Fitting a helical minibinder to a Paenibacillus phosphoesterase

This site poses a problem of mixed chemistry. Polar and charged side chains on the target's strands lie beside loops rich in aromatic rings and proline, so a binder must offer both hydrogen-bond partners and nonpolar surface. The target is the putative phosphoesterase SAMN05443246_0218 from Paenibacillus, possibly just one domain of it, and the binder has 63 residues. All structures and binding effects here are computed, and none is measured.

Target sequence: MNCGIAIFPSKEIQDFANSYRKRFDPNYNRIAPHLTLREPEAWSWNQLSSAADHLEQVTSTITPFDIHFNRFSSFYPAGNVIYLALSSPDPLLKAYKVICSGELAENSRPYHFNPHLTIGQELGDDELHDVLASLKKIELDLTSRIDRVHLLYQTDNQAWTVHQTFLFRGV

Starting binder: VTQADIEEIEDIFQKILVIFEEAQKKLAKASGGDIEEILEIAKKELYIVSTDFLELLREILAQ

Structure prediction before any mutation:
Amino acid sequence: MNCGIAIFPSKEIQDFANSYRKRFDPNYNRIAPHLTLREPEAWSWNQLSSAADHLEQVTSTITPFDIHFNRFSSFYPAGNVIYLALSSPDPLLKAYKVICSGELAENSRPYHFNPHLTIGQELGDDELHDVLASLKKIELDLTSRIDRVHLLYQTDNQAWTVHQTFLFRGV
Amino acid sequence: VTQADIEEIEDIFQKILVIFEEAQKKLAKASGGDIEEILEIAKKELYIVSTDFLELLREILAQ
């Protein structure tokens, strides 16, 4: 089954993101607004259970932190995706290095880490350019406290379900 | 150079990294003739992004 690790921002940011995702993201009903920490990978139940034990251990050392979204951006032409970009990925990168360590290290992953919150995807080129141009006129200034991480699995209906949530318990 | 200019440059760099990441994923699954097509798509995407980058640099230098 496909499993991943993600964070969910505050209700305010989820509601803001959903006001766009409803129209522009075909995955709107499959997963809540999120930032991916570990890309989806096929795991057995034993691997999922082992990942949960690892997460429980390492999240005890992570201190809650803030993330700040300050702009709309896109991966065009690599992907017809519009996303909310962070002013700095550094707080989340620090947590990523702790979470995706040991058995959860992403050995084959490229050397970059660019956490983002997708608000549109699978758009045609003209719609992407028009929507992005309109969004870039908006001054974005949204902050979320991040105090937990979620281990998710994908069900047969393609929806993502939280298997377990791990609170950041560092001082 | 403004903070907004720096952020635009960073966003262009992220596009380049995504191009390479997607090409690498496709190549890991590829066989035979698909390899050349995957590389050609990546080259075309890099051309688009590099053109956008040069335009951004011209705008910054005109300030």

At the start, binder helix 1 runs from target N70, R71 and S73 across to target F75, Y76, A78, H112 and N114, while helix 2 rests on target P77. Each round makes substitutions in the parent, the best design so far. Substituted residues are always the binder's.

1. E7 on helix 1 hydrogen-bonds to target N70 and lies against R71, and E45 on helix 2 rests on target P77. Do E7D and E45Q leave predicted binding better or worse than the parent's? Result: Better, and both are carried forward. D7 keeps the old contacts and adds a salt bridge to target R71, perhaps because the shorter chain positions its carboxylate well. Q45 adds a hydrogen bond to the backbone of target P77, plausibly because an amide can donate where a carboxylate cannot. Either or both may explain the gain.

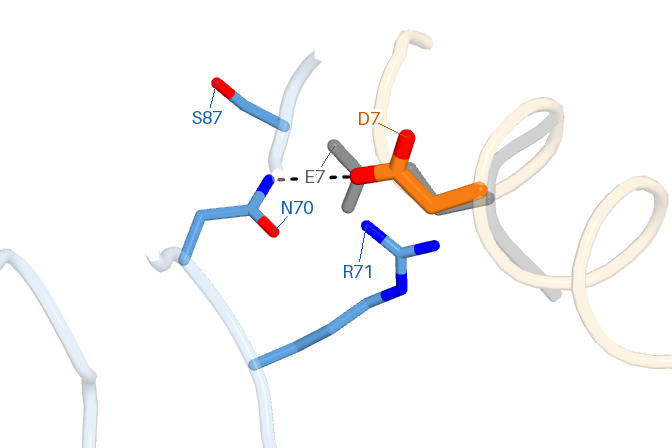
E7D beside target N70, R71 and S87, with the old side chain gray, the new one orange and target residues blue. The close-ups each come from a single predicted structure, whose polar contacts are dashed; some don't hold up in repeat predictions, and the text doesn't count them.

2. D11 forms a salt bridge with target R71 and a hydrogen bond with S73, I48 sits against target P77, and E22 has no steady contact. Is it true that D11G, E22K and I48A together outperform the parent in predicted binding? Result: No, they do far worse, and no reliable binding pose emerges. Glycine removes a charged anchor and tends to loosen helices, while alanine offers less nonpolar surface, so both are suspects.

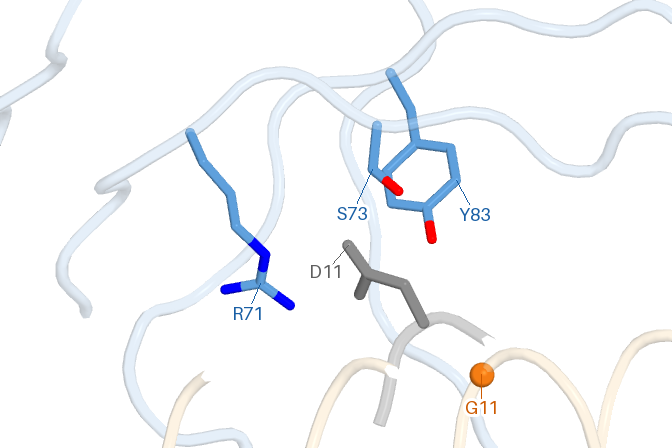
D11G beside target R71, S73 and Y83.

3. Q14 touches and hydrogen-bonds to target N114, while its helix 1 neighbor F13 has no lasting contact. Is the F13K, Q14A variant predicted to be a stronger or weaker binder? Result: Neither; it is about on par, and the parent stays. K13 remains clear of the target, and A14 rests on target F75. The glutamine's hydrogen bond seems dispensable.

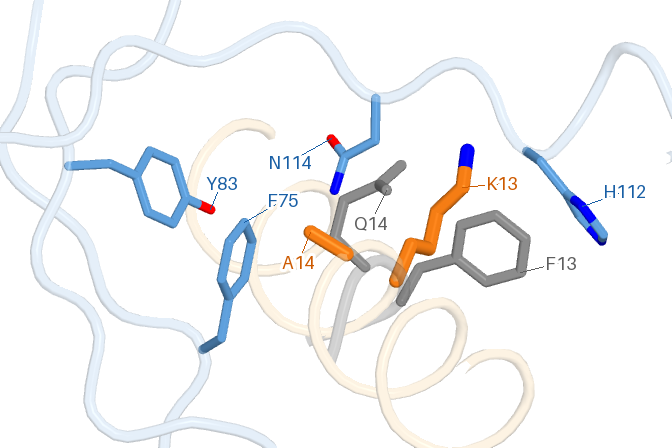
Q14A and F13K with target F75, Y83, H112 and N114.

4. Q45 and I48 both lie against target P77, and Q45 also bonds to its backbone. If the binder carried Q45Y and I48Y, would predicted binding strengthen? Result: No, it would weaken sharply, and the placement of the binder becomes uncertain. Aromatic rings often stack well on proline, but two may be too bulky here, and the amide is lost as well.

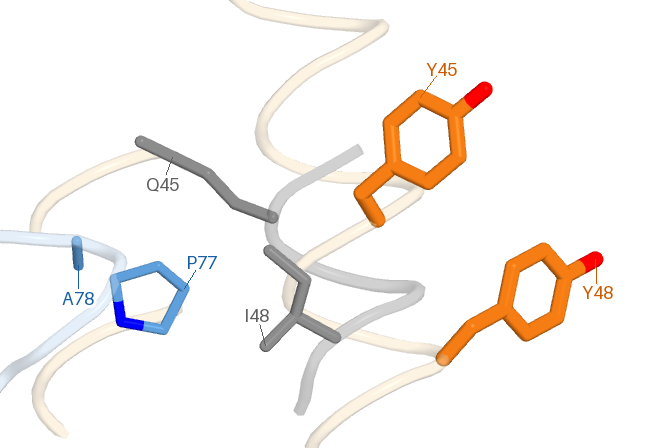
I48Y and Q45Y, overlaid on the parent's pose, near target P77 and A78.

5. L17 on helix 1 leans on target H112, and I48 on target P77. Do L17D and I48V make modelled binding better or worse? Result: Worse. D17 still touches target H112 and bonds to its backbone, V48 still meets target P77, and the hydrogen bond from binder Q14 moves to the backbone of target N114. Stripping water from a carboxylate, or covering less of the proline, may cost more than the new bond repays.

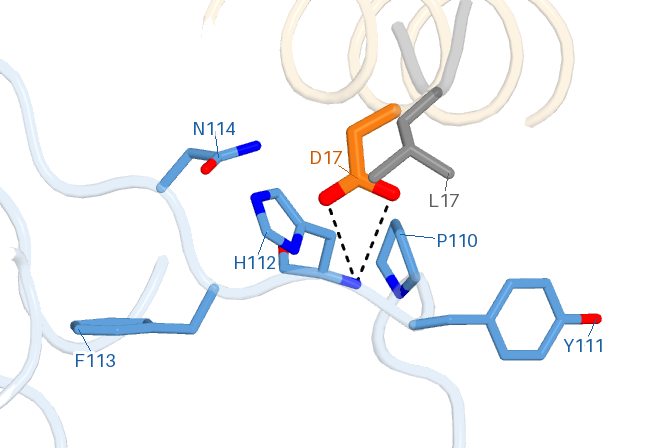
L17D beside the target stretch from P110 to N114.

6. L17 contacts target H112, whereas E21 on helix 1 and K43 on helix 2 have no steady partners. Does a variant with L17N, E21N and K43R outperform the parent in the prediction? Result: No, it falls far behind, with no dependable pose. Asparagine suits helices poorly, and two on successive turns might unsettle helix 1, but there are no contacts to test that idea.

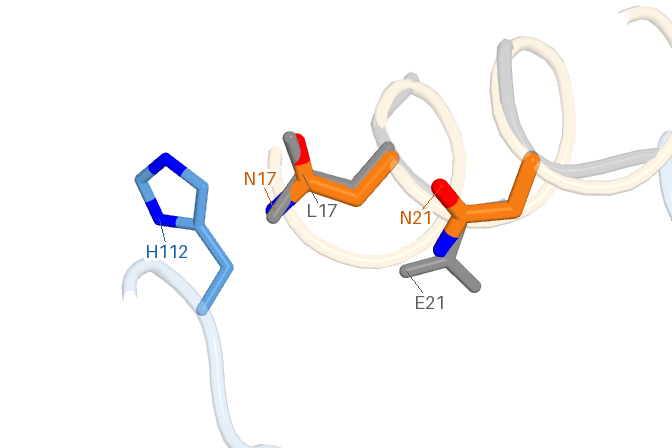
L17N and E21N, overlaid on the parent's pose, near target H112.

7. D7 engages target N70 and R71, Q14 bonds to target N114, and L17 touches target H112. Is the D7F, Q14N, L17N variant expected to bind more strongly or more weakly? Result: Much more weakly, and its position on the target is unresolved. Phenylalanine can make neither the hydrogen bond nor the salt bridge of D7, a likely cost, though the two asparagines may contribute.

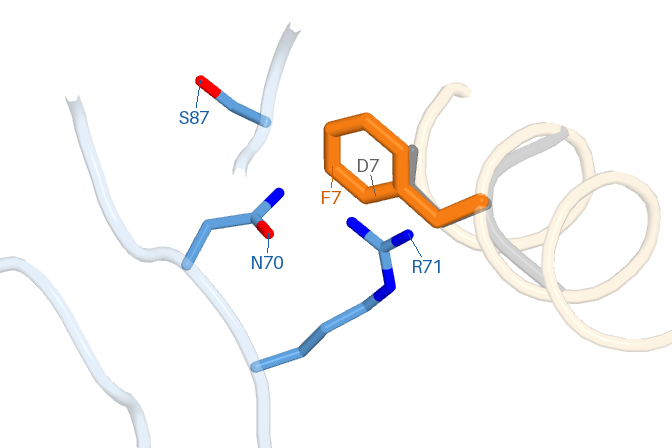
D7F, overlaid on the parent's pose, near target N70, R71 and S87.

8. Neither E21 on helix 1 nor D52 on helix 2 holds a steady contact. If the binder carried E21N and D52E, would computed binding get stronger? Result: Yes, and this variant becomes the parent. N21 settles against target Y111 and H112 and bonds to the H112 backbone, while binder Q24 now reaches target P110. E52 stays off the target, so the short, neutral amide is the likelier cause, although it is not tested alone.

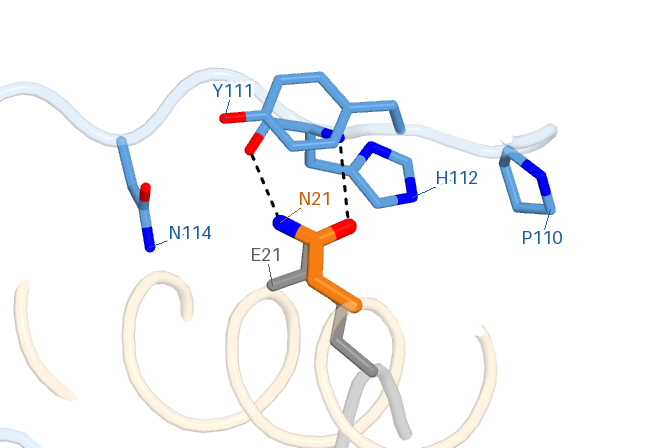
E21N beside target P110, Y111, H112 and N114.

9. In this parent Q14 only grazes target F75, Y83 and N114, and I6 on helix 1 has no regular partner. Do I6M and Q14A leave predicted binding better or worse? Result: Neither; it looks about equal, so they are not kept. A14 grazes the same residues, M6 gains no contact, and binder N21 no longer lies snugly on target H112. Again the long side chain at 14 appears to add little.

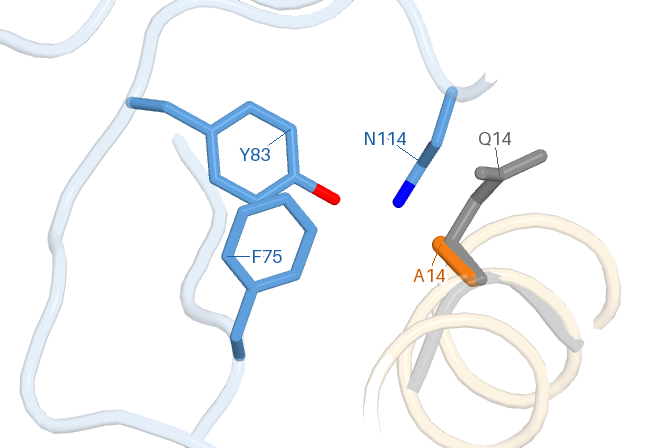
Q14A beside target F75, Y83 and N114.

10. K15 lies on target F75 and Y76, N21 on target Y111 and H112, and Q45 on target P77, each with a hydrogen bond to the target backbone. Is the K15V, N21I, Q45L variant predicted to outperform the parent? Result: No, it underperforms by a wide margin, and the pose shifts. V15 keeps only target F75, I21 only target H112, and L45 nothing. Binder L17, Q24 and I48 also lose their contacts, while binder Q3, E10 and K44 find target S87, R71 and Y111 respectively. The three lost backbone bonds may have helped hold the helices in register.

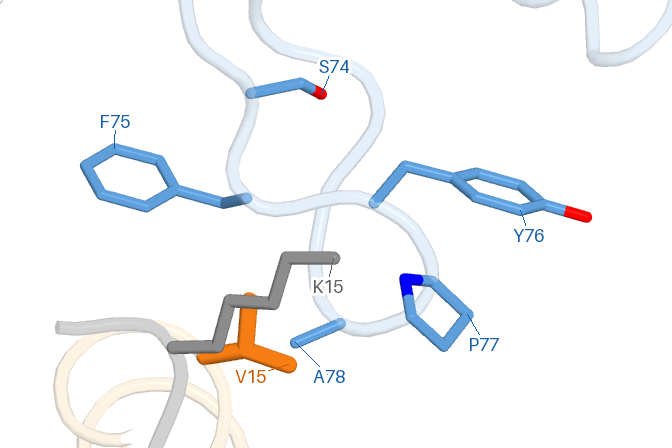
K15V beside the target stretch from S74 to A78.

11. Q14 brushes target F75, Y83 and N114, and L17 rests on target H112. Do Q14A and L17N give a stronger or weaker binder in the model? Result: Neither, and the parent is retained. A14 meets target F75, and N17 touches target H112 and N114 and bonds to the latter, but binder Q24 loses target P110. Since L17N is tolerated here, it seems unlikely to explain rounds 6 and 7 by itself.

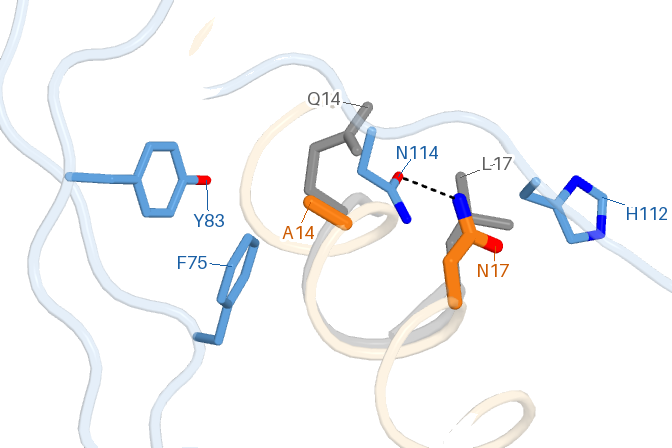
Q14A and L17N with target F75, Y83, H112 and N114.

12. L17 touches target H112, while K29 at the end of helix 1 and A30 in the following loop make no steady contact. With L17N, K29E and A30E, would predicted binding strengthen? Result: No, it would weaken. N17 lies on target H112 and bonds to its backbone, and binder Q24 loses target P110. The contacts do not explain the drop. The glutamates stay off the target, but negative charge at a helix's C-terminal end may destabilize it.

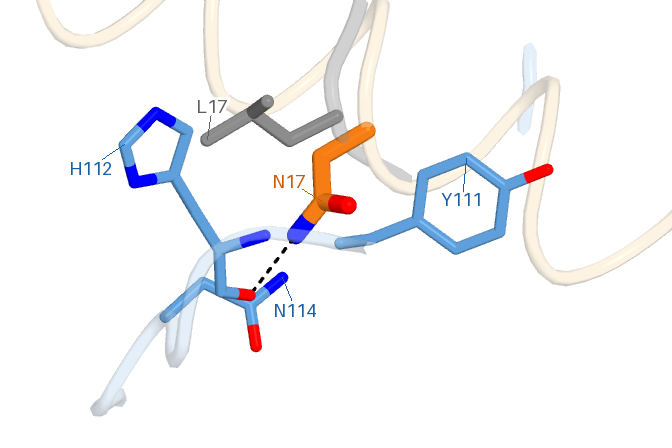
L17N beside target Y111, H112 and N114.

13. D7 pairs with target N70 and R71, and I19 on helix 1 covers target A78. Do D7E and I19S leave modelled binding better or worse? Result: Far worse, with no trustworthy pose. Glutamate at 7 allows a pose in the starting design, so suspicion falls more on serine, which is small and polar for a spot facing a methyl group. The salt bridge from 7 may be lost too.

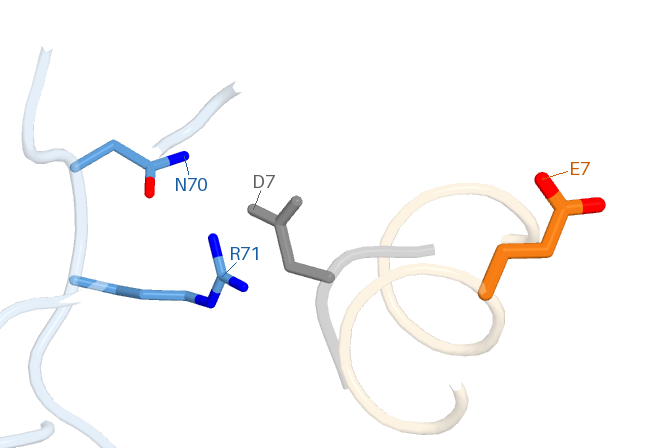
D7E, overlaid on the parent's pose, near target N70 and R71.

14. L17 and N21 both touch target H112, and N21 also bonds to its backbone and meets target Y111. Is it true that L17A with N21H beats the parent in predicted binding? Result: No, performance is on par, and the parent stands. A17 just skims target Y111 and H112, H21 touches target H112 and bonds to it and to target E39, and binder Q24 loses target P110. The new bonds may offset the reduced packing.

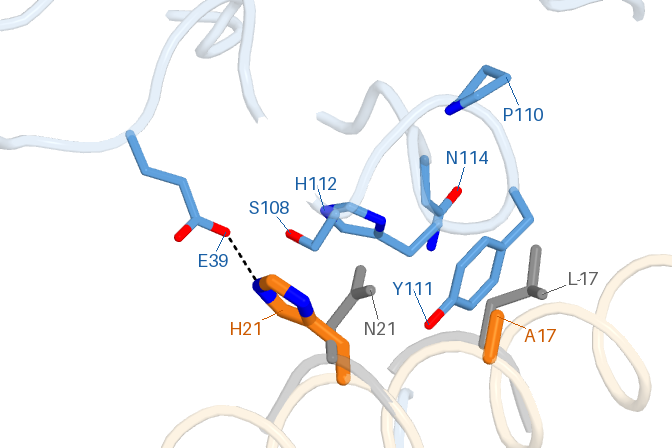
N21H and L17A with target E39, P110, Y111, H112 and N114.

15. L17 again starts against target H112, with N21 on target Y111 and H112. Is the L17F, N21R variant a stronger or weaker binder by computation? Result: Neither, so it is set aside. F17 lies on target Y111. R21 keeps the bond to the target H112 backbone and adds a salt bridge to target E39 and a hydrogen bond to target N114, while binder Q24 loses target P110. The extra bonds bring no net gain, perhaps because ordering a long, flexible side chain has a price.

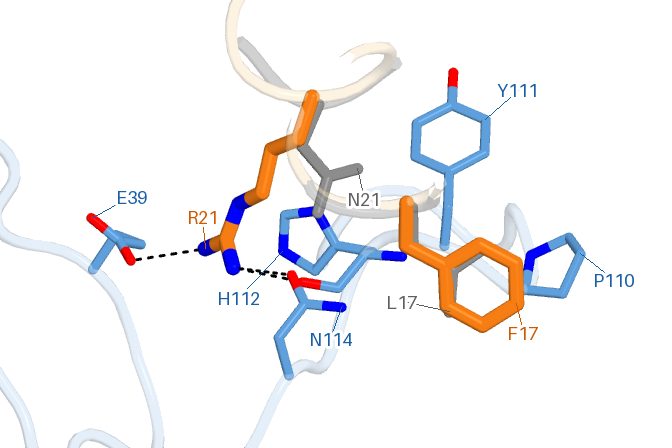
N21R and L17F with target E39, P110, Y111, H112 and N114.

16. D7 engages target N70 and R71, I19 touches target A78, and N21 meets target Y111 and H112. If the binder carried D7N, I19V and N21D, would it be expected to bind more tightly? Result: No, it would bind more weakly. N7 gives up the salt bridge, though it still meets target N70 and R71 and adds a bond to the target S87 backbone. V19 keeps target A78. D21 touches and bonds to target H112 but loses its backbone and Y111, and binder Q24 loses target P110. The charge may simply suit 7 better than 21, though the smaller valine could also matter.

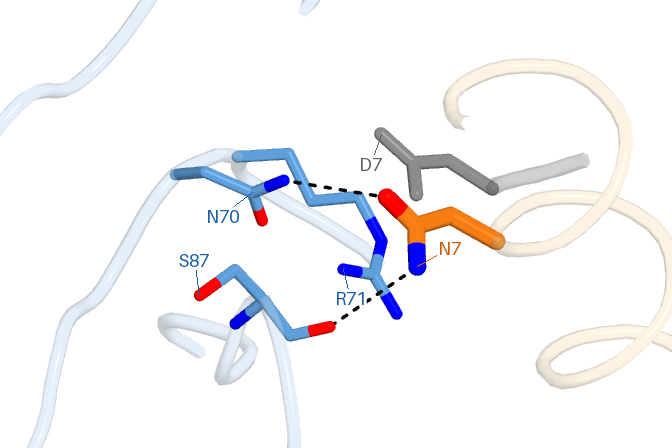
D7N beside target N70, R71 and S87.

17. Q14 grazes target F75, Y83 and N114, V18 on helix 1 lies against target F75 and A78, and L54 on helix 2 has no steady contact. Do Q14A, V18A and L54E leave predicted binding better or worse? Result: Better, and all three are kept. The backbone of A14 bonds to target N114, A18 keeps target F75 but not A78, and binder L17 gains target N114. E54 stays off the target. Two small, helix-favoring residues may let helix 1 sit closer. Q14A comes with no gain in earlier rounds, so its companions or the combination probably matter.

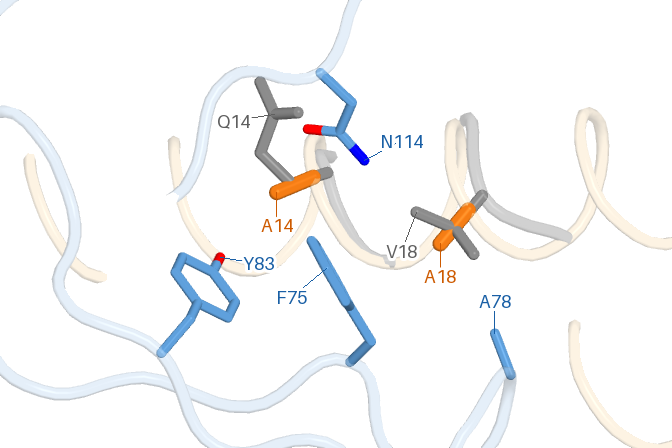
V18A and Q14A with target F75, A78, Y83 and N114.

The best design is that of round 17, carrying E7D, Q14A, V18A, E21N, E45Q, D52E and L54E. It is predicted to bind far better than the starting design, and its interface is modelled with confidence.

Final binder: VTQADIDEIEDIFAKILAIFNEAQKKLAKASGGDIEEILEIAKKQLYIVSTEFEELLREILAQ

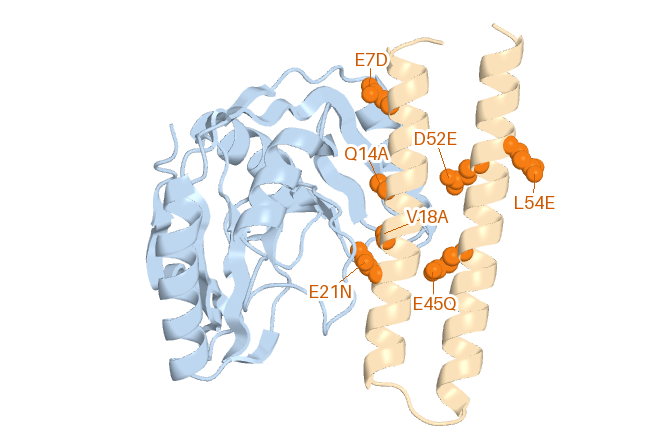
The final complex, with the target pale blue, the binder pale orange and side chains that differ from the start as orange spheres.

What does this target want? Since substitutions always come in groups, each preference is an inference. The predictions favor aspartates at binder positions 7 and 11, pairing with target R71 and bonding to N70 and S73. They favor side chains that can bond to the backbone of the target's loops: binder K15 to Y76, N21 to H112 and Q45 to P77. Histidine or arginine at 21 is tolerated alongside a change at 17.

Nonpolar contact comes from binder I19 on target A78 and binder I48 and V49 on target P77. Alanines at 14 and 18 suit the surface around target F75 and N114. Binder L17 lies on target H112 and N114, though that position accepts several kinds of side chain, and binder Q24 reaches target P110.

The predictions argue against removing the charge at 7 or 11, shrinking 19 or 48, placing aspartate at 17 or 21, crowding target P77 with tyrosines, and replacing the three backbone-bonding side chains with nonpolar ones.